# Nanobody variants against a phage associated protein

The starting design is a 118-residue nanobody with no reliably modelled position on its target, a phage associated protein, so its contacts are unknown.

Starting nanobody: EVQLVESGGGVVQPGGSLRLSCAASGFTFLVRDMAWYRQAAGIERELIASIGADTTINYVDSVKGRFTISRDNSENTMYLQMNSLRAEDTGLYYCARDNFFDGEKEYWGQGTLVTVSS

Target: MSKLKLAHAATFKTEVKIPVPAGEPVAVEFEFVWMNRKAMDEFADDCDRKDRIDADLVLKITKSWGFEDEFNAENMAYLLDEYPYSGGEIISAFYQAYSAAREKN

The two are predicted to dock like this:
Amino acid sequence: MSKLKLAHAATFKTEVKIPVPAGEPVAVEFEFVWMNRKAMDEFADDCDRKDRIDADLVLKITKSWGFEDEFNAENMAYLLDEYPYSGGEIISAFYQAYSAAREKN
Amino acid sequence: EVQLVESGGGVVQPGGSLRLSCAASGFTFLVRDMAWYRQAAGIERELIASIGADTTINYVDSVKGRFTISRDNSENTMYLQMNSLRAEDTGLYYCARDNFFDGEKEYWGQGTLVTVSS
Repeated sequence: MSKLKLAHAATFKTEVKIPVPAGEPVAVEFEFVWMNRKAMDEFADDCDRKDRIDADLVLKITKSWGFEDEFNAENMAYLLDEYPYSGGEIISAFYQAYSAAREKN
Repeated sequence: EVQLVESGGGVVQPGGSLRLSCAASGFTFLVRDMAWYRQAAGIERELIASIGADTTINYVDSVKGRFTISRDNSENTMYLQMNSLRAEDTGLYYCARDNFFDGEKEYWGQGTLVTVSS
């Protein structure tokens, strides 16, 4: 009988399709921080704050990325500014990965 | 301001189908858990289906296999496809932004009426 460890991997990886001008979305692997339900609820509240900074939100859930550029706050802000739909796609992919984890049971 | 607007209710024969919509605004829809509730006359609202921000879906036994919940985050809209409708499905259907951990729903729509004539 399999046992679920109370401790789990700290991160998980999934593909994010980044919309680009004139072309097919570009697939980039992202490594996300695993969040429990309470942390996910708090993150959702943070997304609704009027003084939010989108790069800070995406950095809260992201450990690393598959771009050749260095993963850091400056480059995250650049990504979200230059590819204005990328933030939503990254966050959406983060949430959808929990469906995939459910299917492994 | 958070708003949830249900539509798609109507009168239908037993065995028929309806599709309900919930248009959401005033919050970041893609990060929120959403649910459908229904209320028959004289009874408290009951949860019938939920869909998480992570797309995890749950149904109560009485609708499982007949109802399908879905969401379109690009349109900020949740749906409920109701097939094989029965007289007991008659009631007022509400969409809700669900906060399961505090035991109360933060926001509700006005409801859309579904009548299944027996």

All structures and binding effects here are inferred by computation, not observed. Each variant is compared with the template, the best design so far. Edits lie in the nanobody's binding loops, CDR1 to CDR3, and numbering is sequential along each chain.

## 1. F27N+D33E+D54Y

What happens when CDR1 loses a ring and lengthens an acid, while CDR2 gains a tyrosine? The variant is predicted to bind more weakly. Neither it nor the template has a dependable pose to explain why.

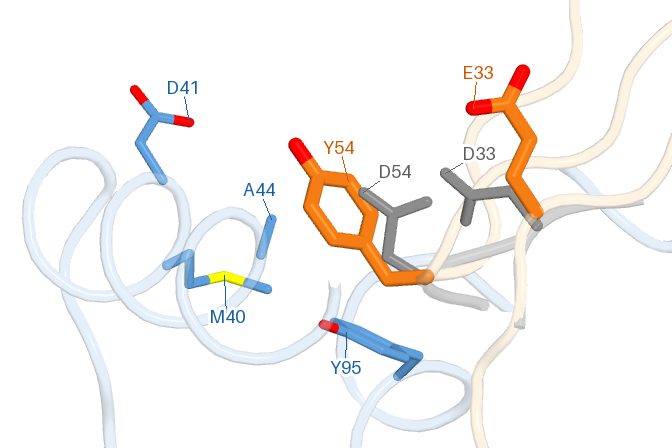
D54Y and D33E near target M40, D41, A44 and Y95, with the old binder overlaid on the new pose, old side chains gray, new ones orange and target residues blue. In every panel, a dashed line is a polar contact in that particular model; only those that persist from model to model count as bonds in the text.

## 2. R32K+T56S+I57T

Does lysine for arginine in CDR1 matter, alongside two smaller, polar CDR2 residues? Together they are predicted to be harmful, although charge is preserved. The placement remains uncertain.

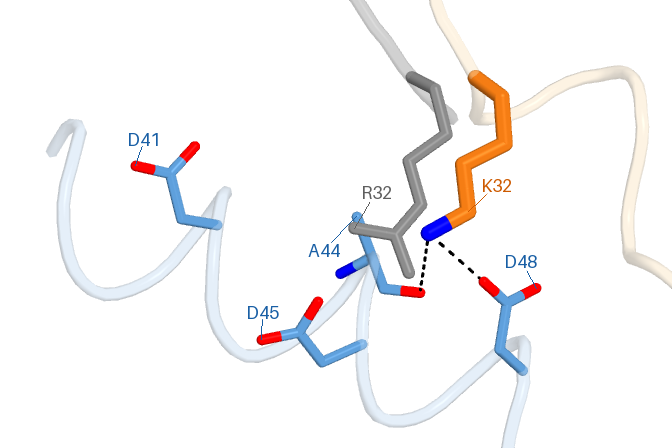
R32K beside target D41, A44, D45 and D48.

## 3. R32V+D33E+D54Y

How do D33E and D54Y fare with valine replacing the CDR1 arginine? This combination underperforms in silico. The shared pair may be a liability, but neither edit is tested alone.

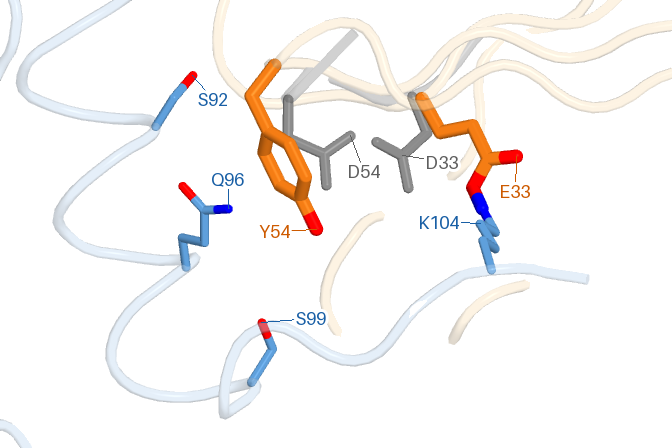
D54Y and D33E near target S92, Q96, S99 and K104, with the old binder overlaid on the new pose.

## 4. D33N

What if this CDR1 aspartate becomes a neutral amide? The edit is predicted to be harmless, but brings no gain and is not kept. The charge seems unimportant in this poorly positioned design.

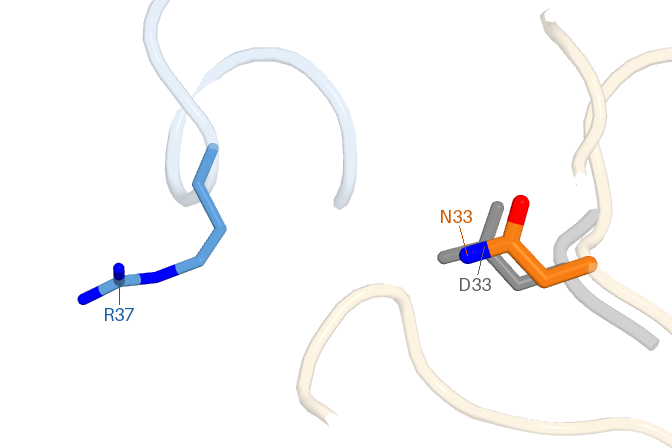
D33N beside target R37.

## 5. L30Y+A53I

What does extra bulk in CDR1 and CDR2 do? It is predicted to weaken binding. Crowding is possible, though no trustworthy pose supports that reading.

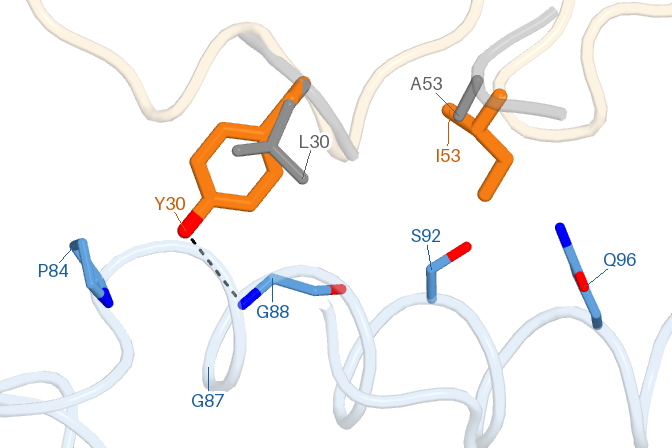
L30Y and A53I near target P84, G87, G88, S92 and Q96, with the old binder overlaid on the new pose.

## 6. L30I+R32Y+N99K

Suppose CDR1 takes isoleucine and tyrosine while CDR3 gains a positive charge? Predicted binding is weaker. Every variant replacing binder R32 so far fares worse, but each carries other edits too.

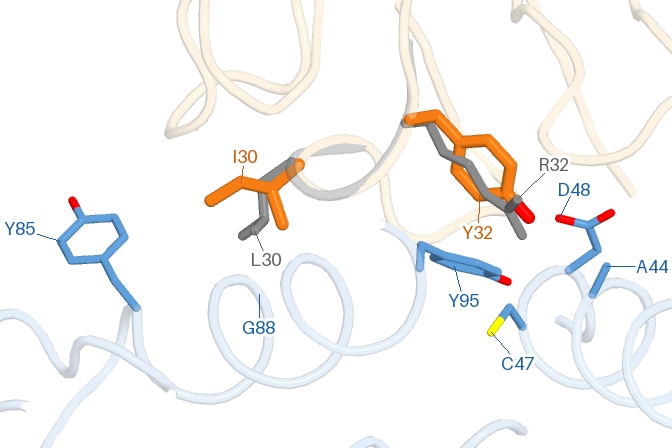
R32Y and L30I near target A44, C47, D48 and Y95, with the old binder overlaid on the new pose.

## 7. T55N

Does exchanging one small polar CDR2 residue for another register? Predicted binding is about the same, and the pose is still unresolved. The template keeps threonine.

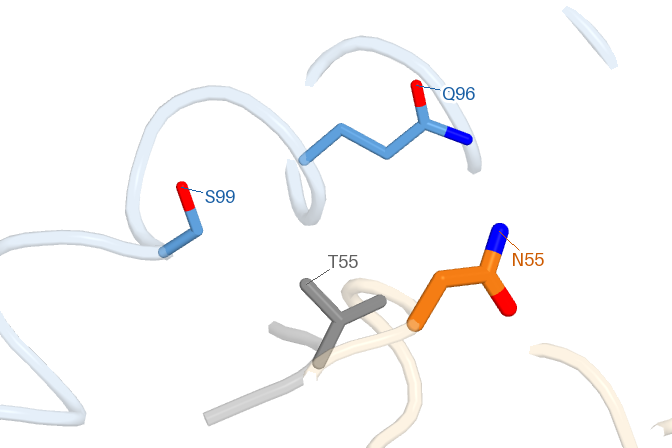
T55N beside target Q96 and S99.

## 8. L30R+N99D

What follows from adding a positive charge to CDR1 and a negative one to CDR3? The pair is predicted to be harmful, with no reliable contacts to explain it.

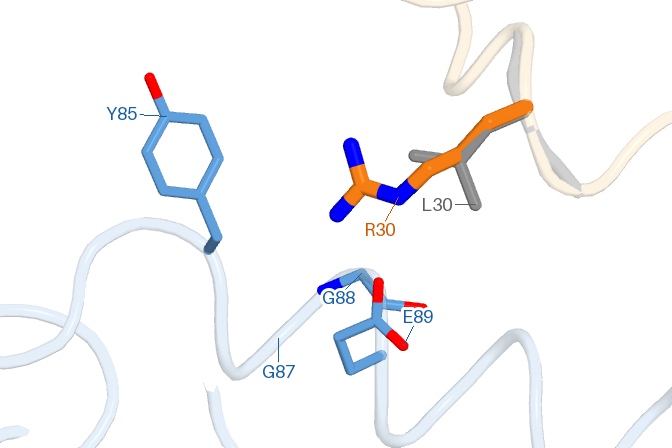
L30R near target Y85, G87, G88 and E89, with the old binder overlaid on the new pose.

## 9. T55L+D98T

What if the CDR2 threonine becomes leucine and a CDR3 aspartate becomes threonine? The variant is predicted to bind far more tightly and becomes the template.

The nanobody now has a defined pose. Its L55 rests against target Q96, while its T98 makes no lasting target contact. Leucine may supply nonpolar surface that threonine and asparagine lack, and removing the acid may favor a useful CDR3 shape. Their contributions cannot be separated.

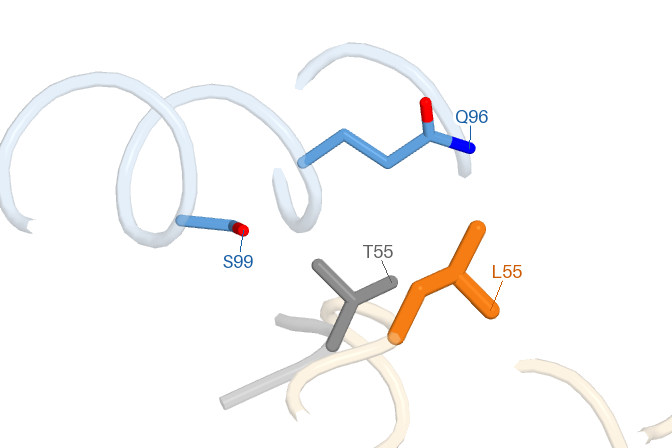
T55L beside target Q96 and S99.

## 10. T28V+V31A+T56S

In CDR1, T28 hydrogen-bonds to target D48, R52 and the C47 backbone, and V31 nestles against target A44, C47 and Y95. CDR2's T56 hydrogen-bonds to target R102. How do three modest substitutions fare here?

They are predicted to weaken binding greatly, and the pose becomes uncertain. Valine lacks threonine's hydroxyl and alanine fills less space than valine, so lost hydrogen bonds and looser packing are both plausible causes.

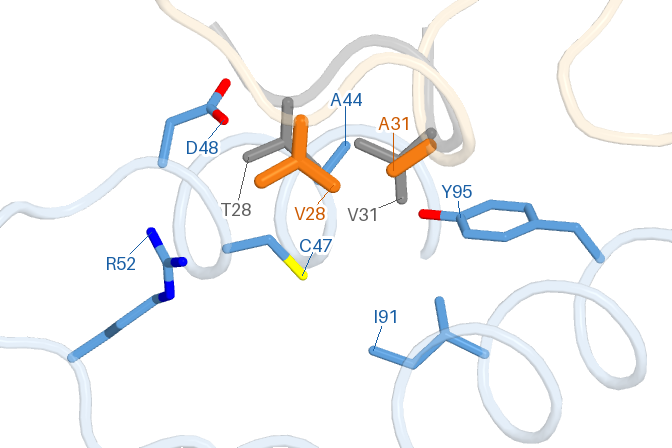
T28V and V31A among target A44, C47, D48, R52, I91 and Y95.

## 11. R32K+F101I

Binder R32 forms salt bridges with target D45 and D48 and a hydrogen bond to the target A44 backbone. CDR3's F101 lies against target R37 and K38. What happens with lysine and isoleucine instead?

The variant underperforms badly in silico and loses its defined placement. Lysine probably cannot reproduce arginine's spread of bonds, and isoleucine lacks a flat ring. Either loss could dominate.

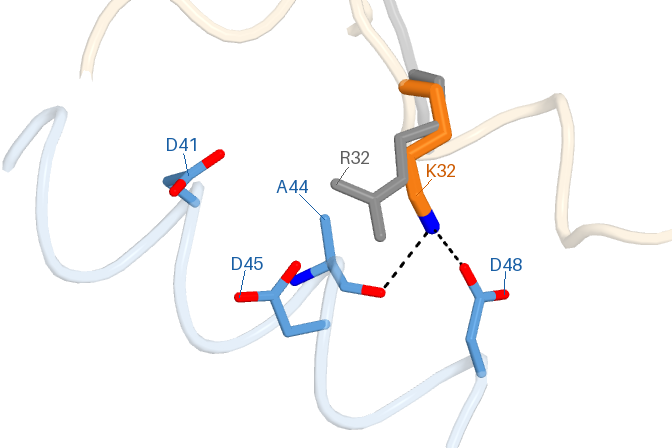
R32K beside target D41, A44, D45 and D48.

## 12. N99K

CDR3's N99 hydrogen-bonds to target D41, so what does a lysine do there? The modelled interface deteriorates. Binder K99 finds no steady partner, and binder E104 now sits near the like-charged target D41. In this template, a lost bond and added repulsion may explain the cost.

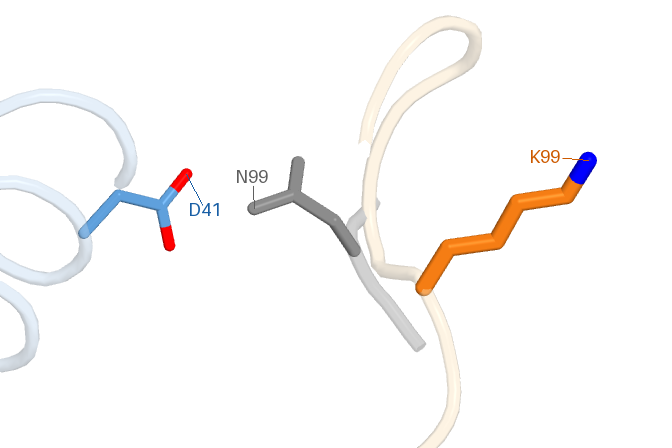
N99K beside target D41.

## 13. D54T

CDR2's D54 touches target S99 and forms a salt bridge with target R102. How does neutral threonine compare?

It is predicted to strengthen binding and joins the template. T54 contacts target M40 and Y98 instead. These largely nonpolar neighbors probably suit a compact, methyl-bearing residue better than an acid, enough to outweigh the salt bridge.

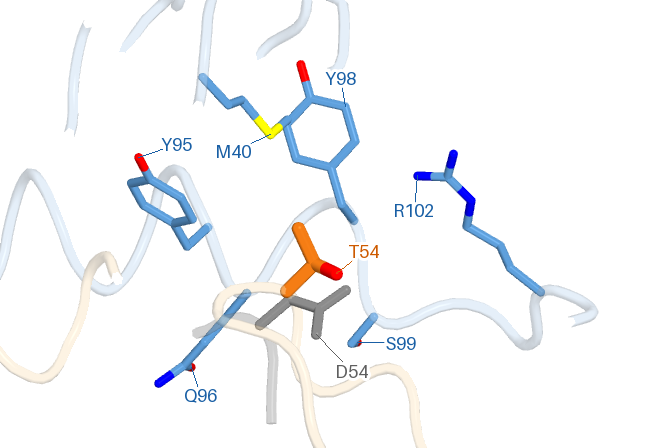
D54T among target M40, Y95, Y98, S99 and R102.

## 14. T56V+N99K+K105V

Binder T56 leans on target R102. In CDR3, N99 hydrogen-bonds to target D41, and K105 pairs with target D45. What comes of replacing all three?

The variant outperforms the template in silico, and all three edits carry forward. V56 only grazes target S99, K99 skims target D41, and V105 has no persistent contact.

Elsewhere, binder F100 gains contact with target M40 and a backbone hydrogen bond to target D41. Binder T54 shifts from target M40 to Y95, and binder F101 stops packing against target D41. The benefit may come from the loops resettling. Since N99K alone is predicted to be harmful, it may merely be tolerated here.

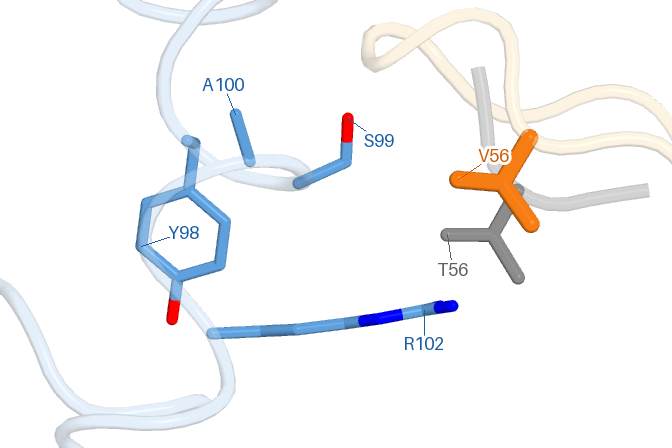
T56V near target Y98, S99, A100 and R102.

## 15. V31W+F100H

Binder V31 sits against target A44, C47 and Y95, and the F100 ring in CDR3 meets target R37, M40 and Y98. What do tryptophan and histidine bring?

The variant is predicted to bind much more weakly, with no settled pose. Tryptophan may overfill the valine's space, while the smaller, more polar histidine may match its surroundings poorly.

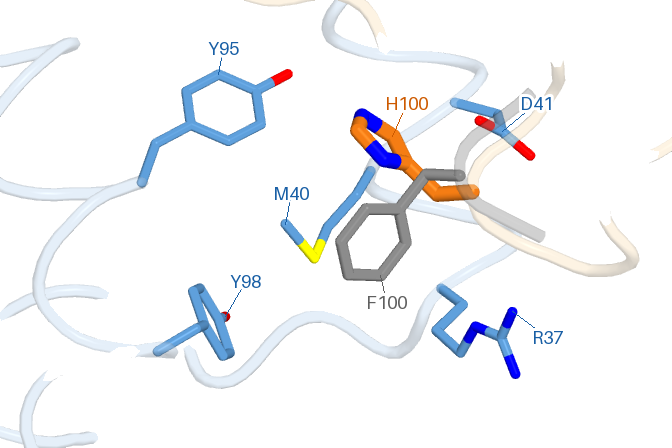
F100H among target R37, M40, D41, Y95 and Y98.

## 16. L55D+V56A+R97K

Binder L55 rests on target Q96, while V56 in CDR2 and R97 in CDR3 just brush target S99 and D48, respectively. What if the first turns acidic and the others shrink?

The modelled interface deteriorates sharply. D55 hydrogen-bonds to target Q96, A56 grazes target R102, and K97 has no steady contact. Binder F100 also loses its contact with target Y98. The new hydrogen bond apparently cannot repay the lost nonpolar packing, though no single edit is isolated.

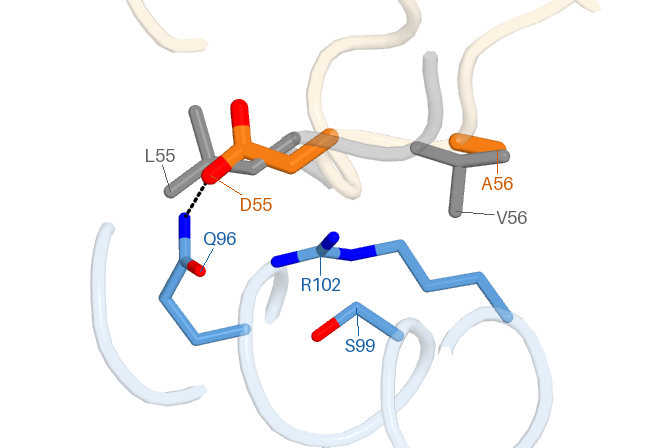
L55D and V56A near target Q96, S99 and R102.

## 17. F100W

Binder F100 contacts target R37, M40 and Y98, and its backbone bonds to target D41. How does a larger ring fare?

It is predicted to weaken binding. Tryptophan keeps the same partners, so the contacts do not explain the result; its shape may simply fit less well.

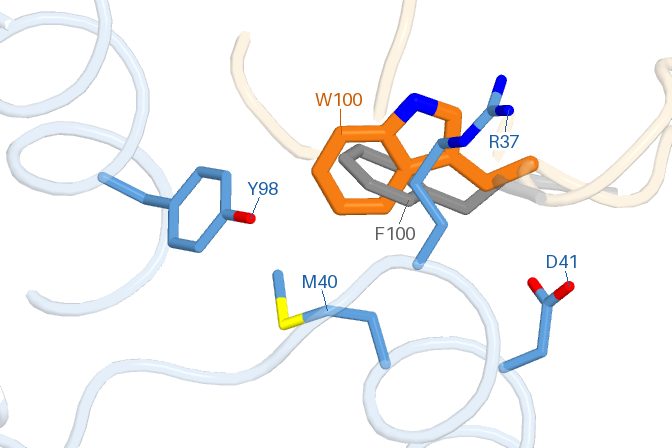
F100W among target R37, M40, D41 and Y98.

## 18. F27R+A53L+F101D

Binder F27 lightly touches target D48, and binder A53 sits against target Y95. Binder F101 lies along target R37 and K38, with its backbone bonded to target D41. What if both rings become charges and the alanine grows?

Predicted binding is far weaker, and the placement becomes unreliable. Although the charges look complementary to their target neighbors, they may not replace aromatic packing, and leucine may crowd target Y95.

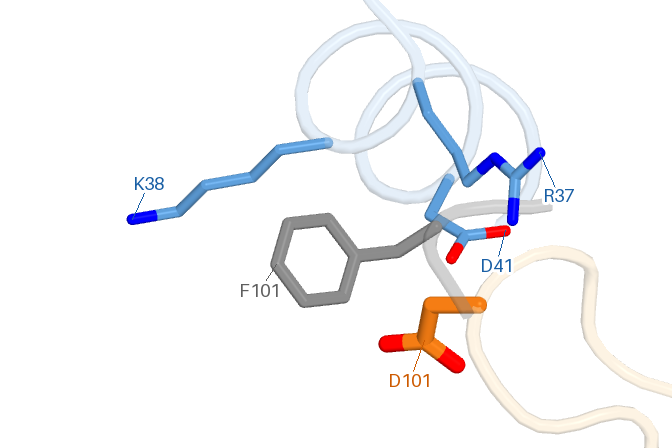
F101D beside target R37, K38 and D41.

## The best design and what the target favors

Variant 14 is the best overall. It carries D54T+T55L+T56V+D98T+N99K+K105V, has a confidently modelled interface, and is predicted to bind far more tightly than the start.

Final sequence: EVQLVESGGGVVQPGGSLRLSCAASGFTFLVRDMAWYRQAAGIERELIASIGATLVINYVDSVKGRFTISRDNSENTMYLQMNSLRAEDTGLYYCARTKFFDGEVEYWGQGTLVTVSS

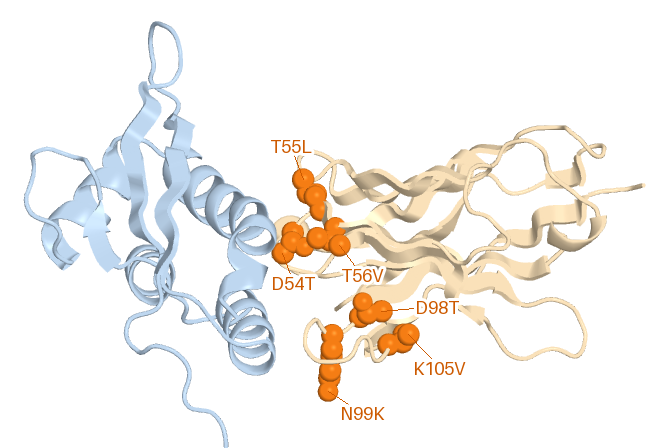
The whole final complex, with the target pale blue, the binder pale orange and side chains that differ from the start as orange spheres.

The predictions favor a binder that engages the target's helices with all three loops. In CDR1, they favor a hydroxyl-bearing T28 for target C47 and D48, and R32 for the acidic target pair D45 and D48. Between these, binder L30 covers target I91, and compact V31 fits against target A44, C47 and Y95.

In CDR2, they favor small, uncharged A53 and T54 against the target's Y95 and Y98 patch, and nonpolar L55 against target Q96. In CDR3, they favor phenylalanines at 100 and 101, which together cover target R37, K38, M40 and Y98 while their backbones bond to target D41.

Single edits support threonine over aspartate at binder position 54 and phenylalanine over tryptophan at 100; the other preferences rest on contacts and combined edits. With that caution, the predictions argue against acids at binder positions 54 and 55, extra bulk at 31, 53 and 100, and trading a well-seated ring for a seemingly complementary charge.